# Mutational analysis of a minibinder against a DUF1828 domain-containing protein

Target, a DUF1828 domain-containing protein from unclassified Spirulinaceae (possibly a single domain of it): MKRAELEALGRSLRRINPSLLRKPADVSTRIWYQGGEPYFDVFVDLKAGEIDWFQVTLRGRFLCWRRDGTGWQTGTTNELQTEVQVLYPASKTVTLDDTLDGQFVHCVQSLLATRADDPLLGRLAAFCTQAYLQVS

Starting binder, 85 residues: NNEIYLAFYDLGIDKIMVHTLQRAEKKNPGISEEELAKKLLAIADKYAPEYDKLVAEYRKTPSKSTLEKIQKLLAKIEKEFKKAV

Predicted starting complex, target first:
Amino acid sequence: MKRAELEALGRSLRRINPSLLRKPADVSTRIWYQGGEPYFDVFVDLKAGEIDWFQVTLRGRFLCWRRDGTGWQTGTTNELQTEVQVLYPASKTVTLDDTLDGQFVHCVQSLLATRADDPLLGRLAAFCTQAYLQVS
Amino acid sequence: NNEIYLAFYDLGIDKIMVHTLQRAEKKNPGISEEELAKKLLAIADKYAPEYDKLVAEYRKTPSKSTLEKIQKLLAKIEKEFKKAV
Repeated sequence: MKRAELEALGRSLRRINPSLLRKPADVSTRIWYQGGEPYFDVFVDLKAGEIDWFQVTLRGRFLCWRRDGTGWQTGTTNELQTEVQVLYPASKTVTLDDTLDGQFVHCVQSLLATRADDPLLGRLAAFCTQAYLQVS
Repeated sequence: NNEIYLAFYDLGIDKIMVHTLQRAEKKNPGISEEELAKKLLAIADKYAPEYDKLVAEYRKTPSKSTLEKIQKLLAKIEKEFKKAV
């Protein structure tokens, strides 16, 4: 992916008003950045200031990390399927990759890094580098 | 290997709610986002215990049956959201 495209994707991220989010009882903060194109979303849960869960979806690809010990995962969403888009826009499922997709991790790290002006997005960009090291 | 993984247990309700709100705002730009959001959040809270239980069950033991229950519940919630706008 070209540098200009990464910058456009990062620039398109907008934080959804936190008053619109249902906060789980065991999570201190839930944050959603909605991207400027369909099915581009960044989610993060913070628990006591620490990342508890992090997820990015972009163009049918999926990247996730959870603090529960599963580590980093990549995969493909069903959200680009026409039937899912029409009937169940929130009923997202993921088919996990057998091995971590380092190219997609690098793509996500790079697009988030264009938004270091947002402290959380900059922190998430740095956090993604742990997944890249896991690939090796 | 080919595990079906549900993205988030709260995300399904939140995404339906926000998309419903955004669609309603496009149709009627004069609506009060805050007042409509309060209505939709109350509906979400009504179903949250059942939804959270199903998602927790799915995380422990992924199954097509549990996934279908989650999807049916989300469809029911979305129907109630659409009636409220």

The site spanned a set of target strands carrying W32, Q34, F43, F62 and T93 to V94, flanked by the target segments around L20 and A90. The binder laid its N-terminal loop along these strands and followed it with three helices. All structures, and all gains, losses and neutral effects described here, were computed rather than measured.

Mutations always refer to the binder. Each mutant was made from, and compared with, the best design up to that point, termed the parent sequence.

## 1. Mutant L6F/R59E

Predicted affinity following L6F and R59E, with the parent sequence as reference, was roughly maintained. In the binder's loop, F6 rested against target K92, which leucine had only grazed. In helix 2, R59E removed a positive charge from the vicinity of target R66 but formed no lasting contact. Relief of this apparent repulsion brought no net benefit, and neither mutation was kept.

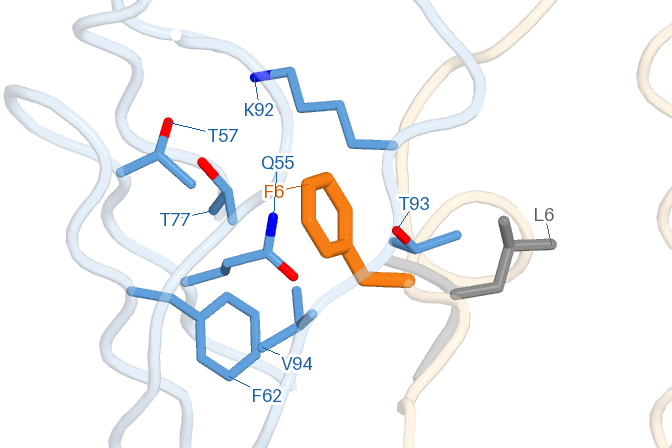
L6F near target K92, T93 and V94, with the old side chain in gray, the new one in orange and target residues in blue. Only one of the repeated predictions is pictured each time, with dashes for its possible hydrogen bonds; some don't hold up in repeat predictions, and the text doesn't count them.

## 2. Mutant L21A/Q22Y

L21A and Q22Y, both in helix 1, pushed predicted binding sharply downward. A21 still touched target L20, but Y22 lay against target I16 and gave up the glutamine's hydrogen bond to target Q34. Binder D14 also lost contact with target L21. The missing hydrogen bond and the smaller side chain at position 21 were both plausible causes, and the pair was discarded.

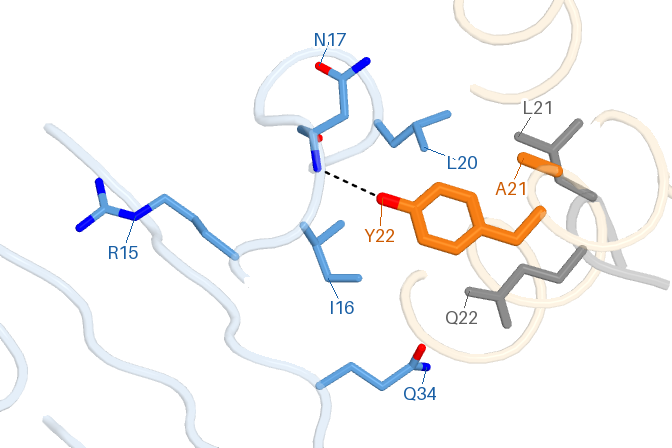
Q22Y and L21A with target I16, L20 and Q34.

## 3. Mutant E3F/Y9S

Introducing E3F and Y9S left predicted binding essentially intact. Whereas E3 had skimmed target V94 to L96, F3 leaned on L96 and formed a main-chain hydrogen bond with it. Binder N1 gained a backbone hydrogen bond to target D98, and position 9 had no stable partner as either residue. Extra contacts near the terminus seemed to count for little, so the parent sequence stood.

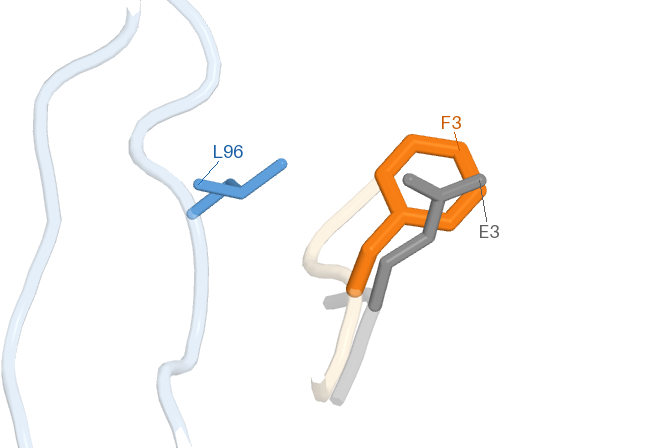
E3F beside target L96.

## 4. Mutant I4W/Y5W

With I4W and Y5W, the binder's modelled hold on the target was neither appreciably tighter nor looser. W4 lost the isoleucine's contact with target T93. W5 exchanged the tyrosine's contacts with target F62 and R66 for one with L96, while preserving the main-chain hydrogen bond to V94. This stretch evidently had room for bulky rings without profiting from them, and neither was retained.

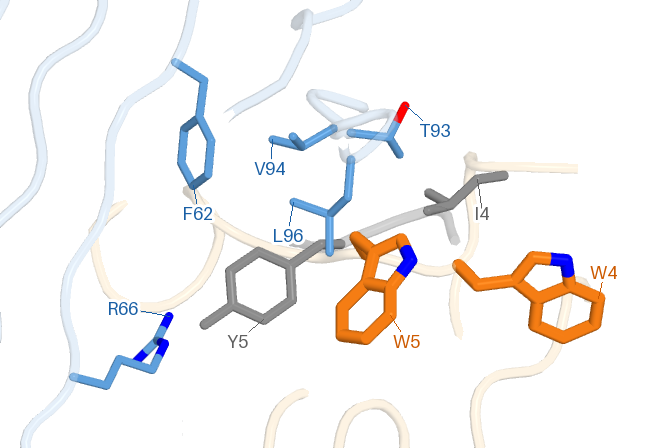
Y5W and I4W with target F62, R66, T93, V94 and L96.

## 5. Mutant N2Q/D10H

After N2Q and D10H, computed affinity stayed near that of the parent sequence. Q2 made only a faint contact with target T95, and H10 traded the salt bridge to target R30 for packing against W53. The contact of binder I4 with target T93 and the main-chain bond of binder Y5 to target V94 also disappeared. The contacts did not explain why these losses were tolerated. The mutant was set aside.

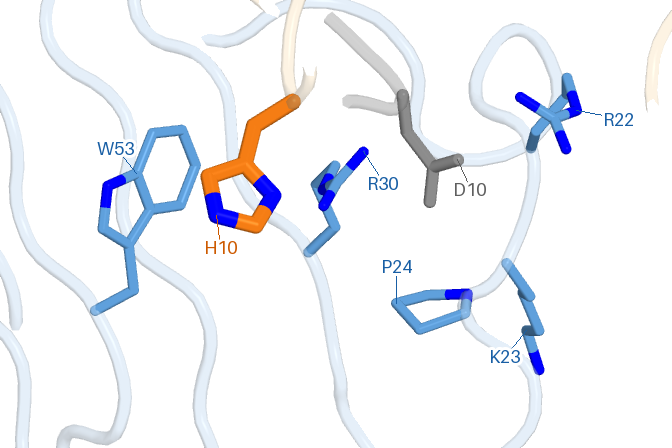
D10H with target R30 and W53.

## 6. Mutant Y5F/Y51D/D52E

Together, Y5F, Y51D and D52E moved predicted binding in no clear direction. F5 lost the tyrosine's links to target F62, R66 and V94, merely brushing K92. In helix 2, neither D51 nor E52 engaged target R22, so the salt bridge from D52 was lost, although binder A44 came against the arginine. A nearby acidic side chain was thus no guarantee of an ion pair. None was carried forward.

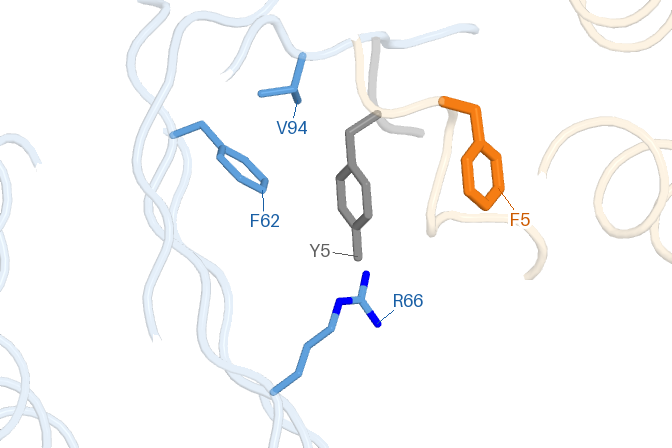
Y5F with target F62, R66 and V94.

## 7. Mutant E3F/F8Y/K15Q

Introducing E3F, F8Y and K15Q left modelled binding about where it had been. This time F3 only grazed the target, and Y8 lost the phenylalanine's contact with target F43. In helix 1, Q15 still lay against target W32 and F43 but, being uncharged, gave up the salt bridge to D41. That ion pair appeared dispensable in this combination, and the parent sequence was unchanged.

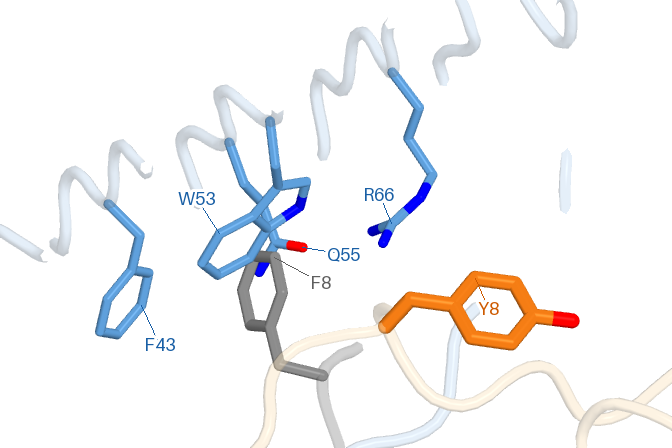
F8Y near target F43, W53 and Q55.

## 8. Mutant L11F

L11F made the predicted hold on the target no tighter and no looser. At this position near the end of the binder's loop, leucine had touched target F43, and phenylalanine also reached R30, I31 and W53. Binder L67 meanwhile lost contact with target T93. The aromatic patch accommodated a larger hydrophobic residue, but wider coverage gave no net gain, and L11 stayed.

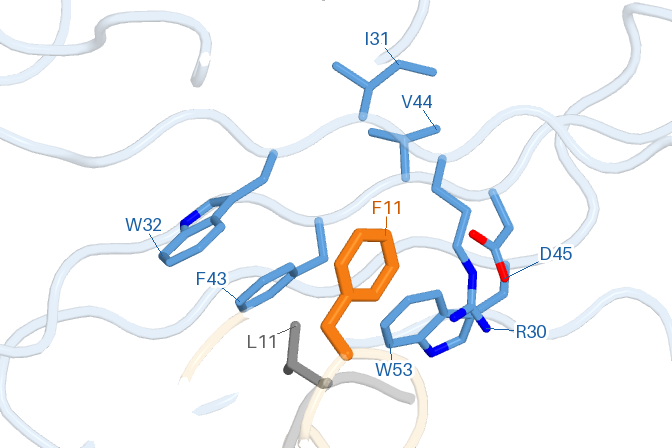
L11F among target R30, I31, F43 and W53.

## 9. Mutant E3V/F8L/K15P

Predicted affinity following E3V, F8L and K15P was approximately maintained, although the binder shifted on the target. V3 had no steady partner, L8 left target F43, and P15 lost the salt bridge to target D41 while scarcely reaching W32 and F43. Binder I4 and Y5 also lost links to target T93 and V94, respectively. The thinner contacts did not account for the neutral result, and the mutations were dropped.

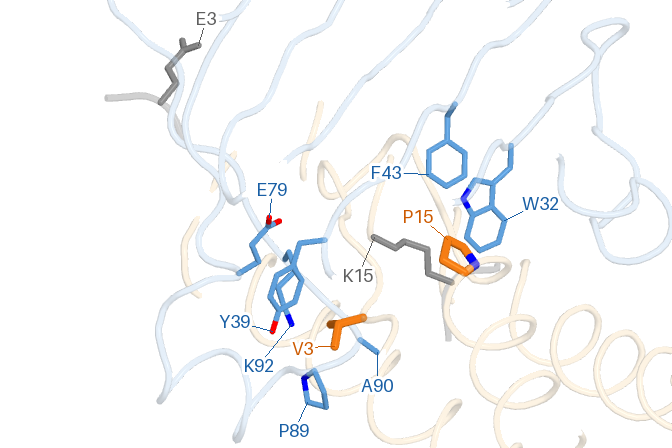
K15P and E3V with target residues including W32, F43 and K92.

## 10. Mutant I4S/Q22M

I4S and Q22M drove computed binding steeply downward. The small, polar S4 retained only a trace of the contact with target T93, and M22 touched target Q34 without hydrogen bonding to it. New contacts from binder E33 to target L20 and binder L41 to target R22 did not compensate. As with mutant 2, a large loss accompanied replacement of Q22, and the pair was rejected.

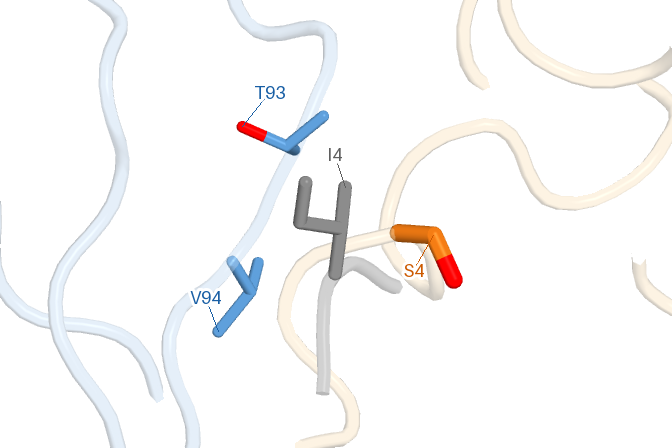
I4S beside target T93 and V94.

## 11. Mutant Q22M

Introducing Q22M alone lowered predicted binding greatly, showing that it was sufficient for a loss like that of mutant 10. Methionine is close to glutamine in size and still lay against target Q34, but it has no amide to pair with that residue. Since tyrosine had also failed to make this hydrogen bond, the polar pairing was inferred to be a key anchor. Q22 was retained.

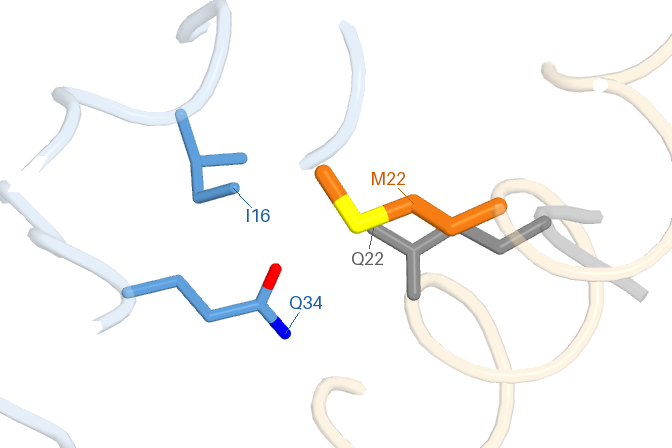
Q22M with target I16 and Q34.

## 12. Mutant A7L

With A7L, the binder's predicted hold on the target became tighter. Alanine, in the middle of the loop, had hardly reached target W53, Q55 and K92. Leucine nestled among target T57, F62, T77, E79, K92 and T93, and its backbone formed hydrogen bonds to Q55 and the main chain of K92. The larger hydrophobic side chain probably filled a vacant pocket and helped seat the loop. This mutant became the parent sequence.

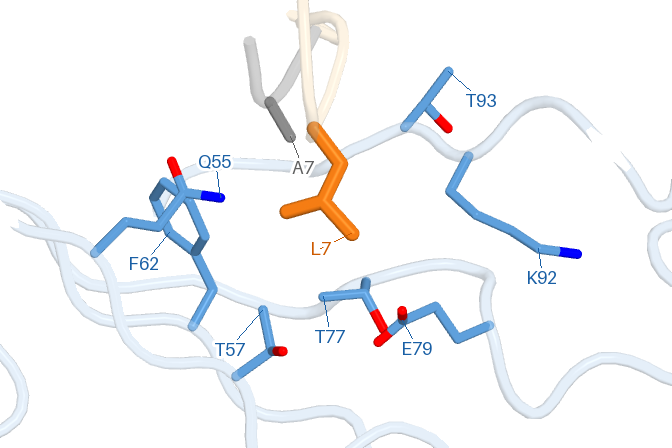
A7L among target Q55, T57, F62, T77, E79, K92 and T93.

## 13. Mutant Y5K

Modelled affinity after Y5K was close to that of the new parent sequence. In this background Y5 lay against target L96 and formed a main-chain hydrogen bond with V94, and lysine did both as well. Together with the tryptophan and phenylalanine variants, this suggested that side-chain identity mattered little at position 5. The tyrosine was left in place.

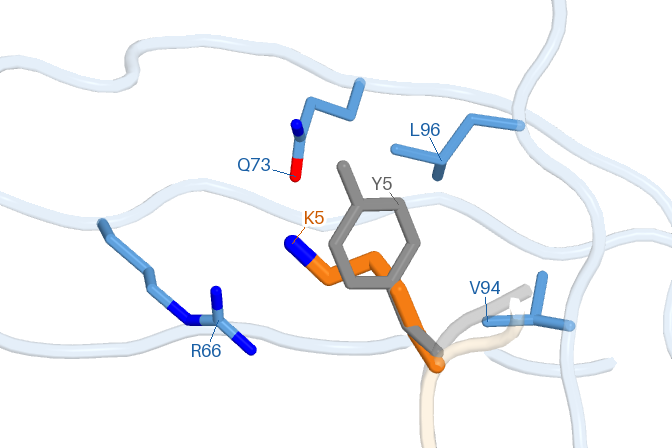
Y5K near target V94 and L96.

## 14. Mutant D14P/A37E

D14P and A37E pushed predicted binding upward. At the start of helix 1, P14 stayed against target L21 but abandoned the aspartate's contacts with target R22, including a salt bridge and a hydrogen bond. In helix 2, E37 settled against target L20, which alanine had only skimmed. Proline often suits the first turn of a helix, and the longer glutamate added packing, but their contributions could not be separated. Both entered the parent sequence.

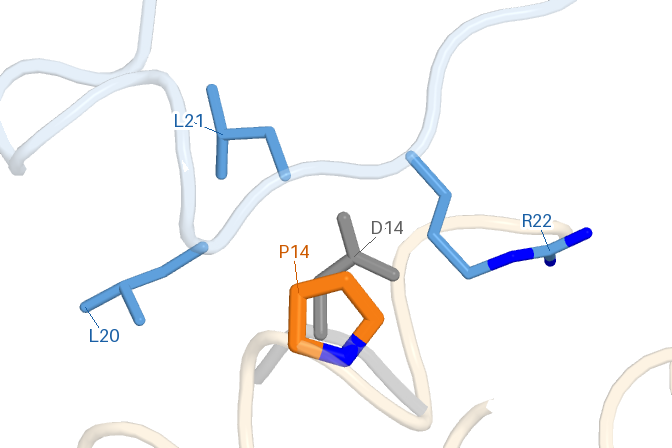
D14P with target L20, L21 and R22.

## 15. Mutant N1R/P14F

Introducing N1R and P14F lowered computed binding. R1 lost the backbone hydrogen bond that N1 had made to target D98. F14 touched target R22 as well as L21, while binder L41 lost contact with target L20. The bulky ring may have disturbed the fit here, or the rigidity of proline may have been missed, but an effect of N1R could not be excluded. Neither was adopted.

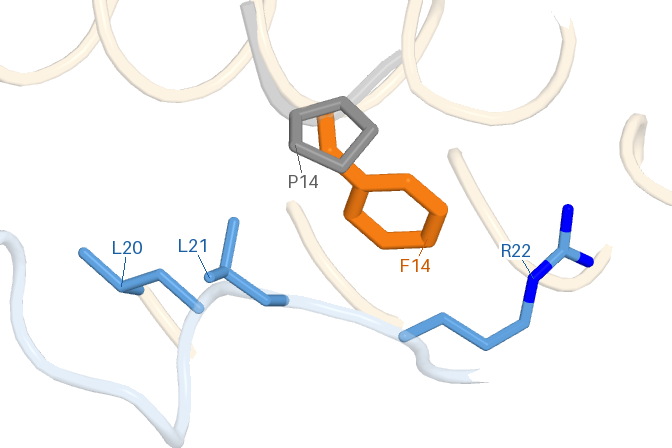
P14F with target L20, L21 and R22.

## 16. Mutant L7P/L11R/L74V

L7P, L11R and L74V left the modelled hold on the target far looser. P7, which has no backbone NH to donate, touched only target Q55, losing the leucine's pocket contacts and hydrogen bonds. R11 left target R30 and W53 and formed a salt bridge with E79. In helix 3, V74 kept target A90 but lost S91. Emptying the pocket at position 7 was a likely, though not isolated, cause. All were discarded.

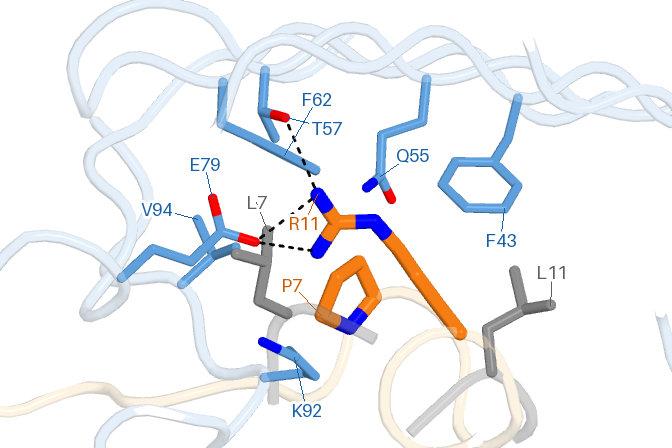
L7P and L11R with target F43, Q55, F62, E79 and K92, the old binder laid onto the new pose.

## 17. Mutant I4V/L11M/A48Y

Predicted affinity following I4V, L11M and A48Y increased relative to the parent sequence. V4 preserved the contact with target T93. M11 added target W32 to the leucine's partners R30, F43 and W53, and in helix 2, Y48 took over the alanine's contact with target R22. A few contacts elsewhere lapsed, including that of binder K15 with target F43. Flexible methionine may have fitted the aromatic patch better, and a tyrosine ring can pack favorably against arginine, but no mutation was tested alone. All three were carried forward.

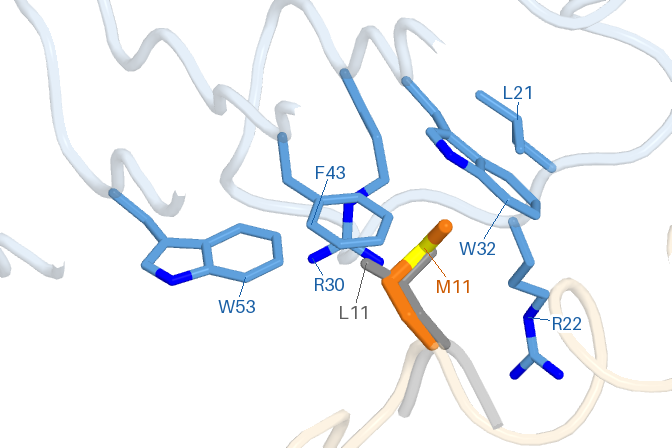
L11M among target R30, W32, F43 and W53.

## 18. Mutant E78M

E78M shifted predicted binding neither up nor down to any clear degree. In helix 3, glutamate had just brushed target Y88 and P89, whereas methionine lay against the Y88 ring. The pairing was chemically reasonable but perhaps too peripheral to matter, and the parent sequence kept E78.

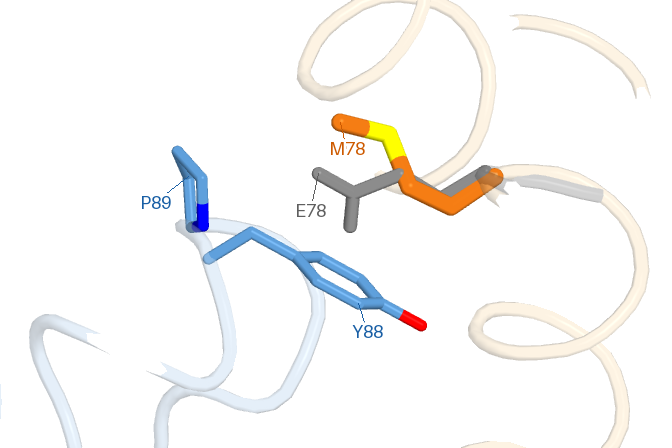
E78M beside target Y88 and P89.

## 19. Mutant D52N

Introducing D52N left computed binding largely intact. The neutral asparagine in helix 2 lost the salt bridge to target R22 and found no other partner, but binder D45 paired with the arginine instead. This replacement may explain why the charge at position 52 was expendable. The mutation was not kept.

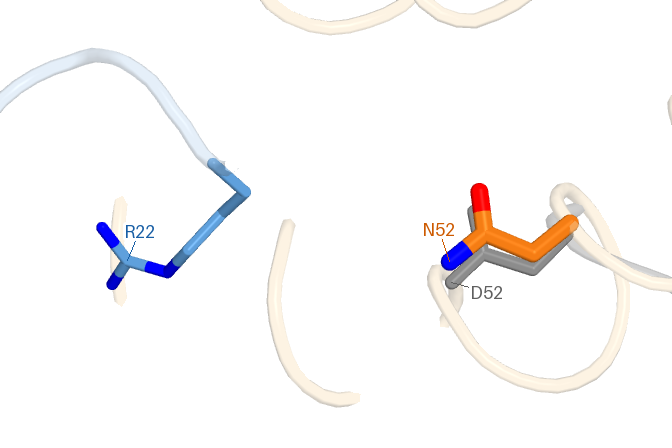
D52N beside target R22.

## Final design and requirements of the site

The best design was mutant 17, which carried I4V, A7L, L11M, D14P, A37E and A48Y. It was predicted to bind far better than the starting binder, with a confidently modelled interface.

Final sequence: NNEVYLLFYDMGIPKIMVHTLQRAEKKNPGISEEELEKKLLAIADKYYPEYDKLVAEYRKTPSKSTLEKIQKLLAKIEKEFKKAV

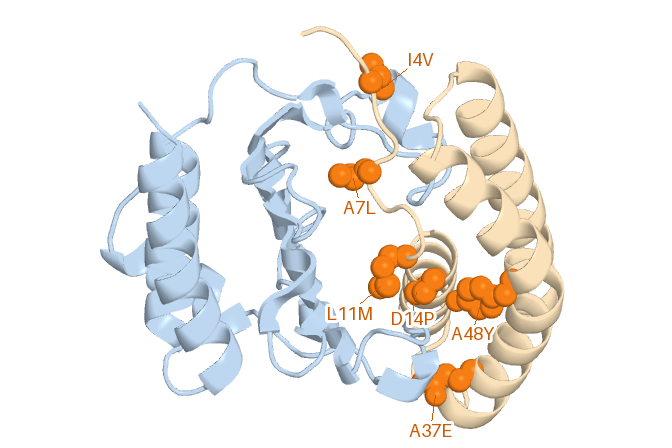
The final complex, with the target in pale blue, the binder in pale orange and side chains that differ from the start as orange spheres.

The predictions most clearly favored two binder features, each supported by a single mutation. One was glutamine at position 22, hydrogen bonded to target Q34. The other was leucine at position 7, filling the pocket around target T57, F62 and T77, with its backbone bonded to Q55 and K92.

With less certain individual credit, they favored a hydrophobic residue such as methionine at binder position 11, against target W32, F43 and W53. They also favored binder P14 against target L21, E37 against target L20, and Y48 against target R22. Binder position 5 tolerated varied side chains, and the salt bridges from binder D10, K15 and D52 could each be lost with little predicted cost in the mutants examined.

The predictions argued most strongly against replacing binder Q22 with a residue that cannot pair with target Q34. Proline at position 7, arginine at 11 and phenylalanine at 14 were also suspect, though each was seen only alongside other mutations. Added hydrophobic bulk at the margins, such as binder positions 3 and 78, offered no predicted advantage.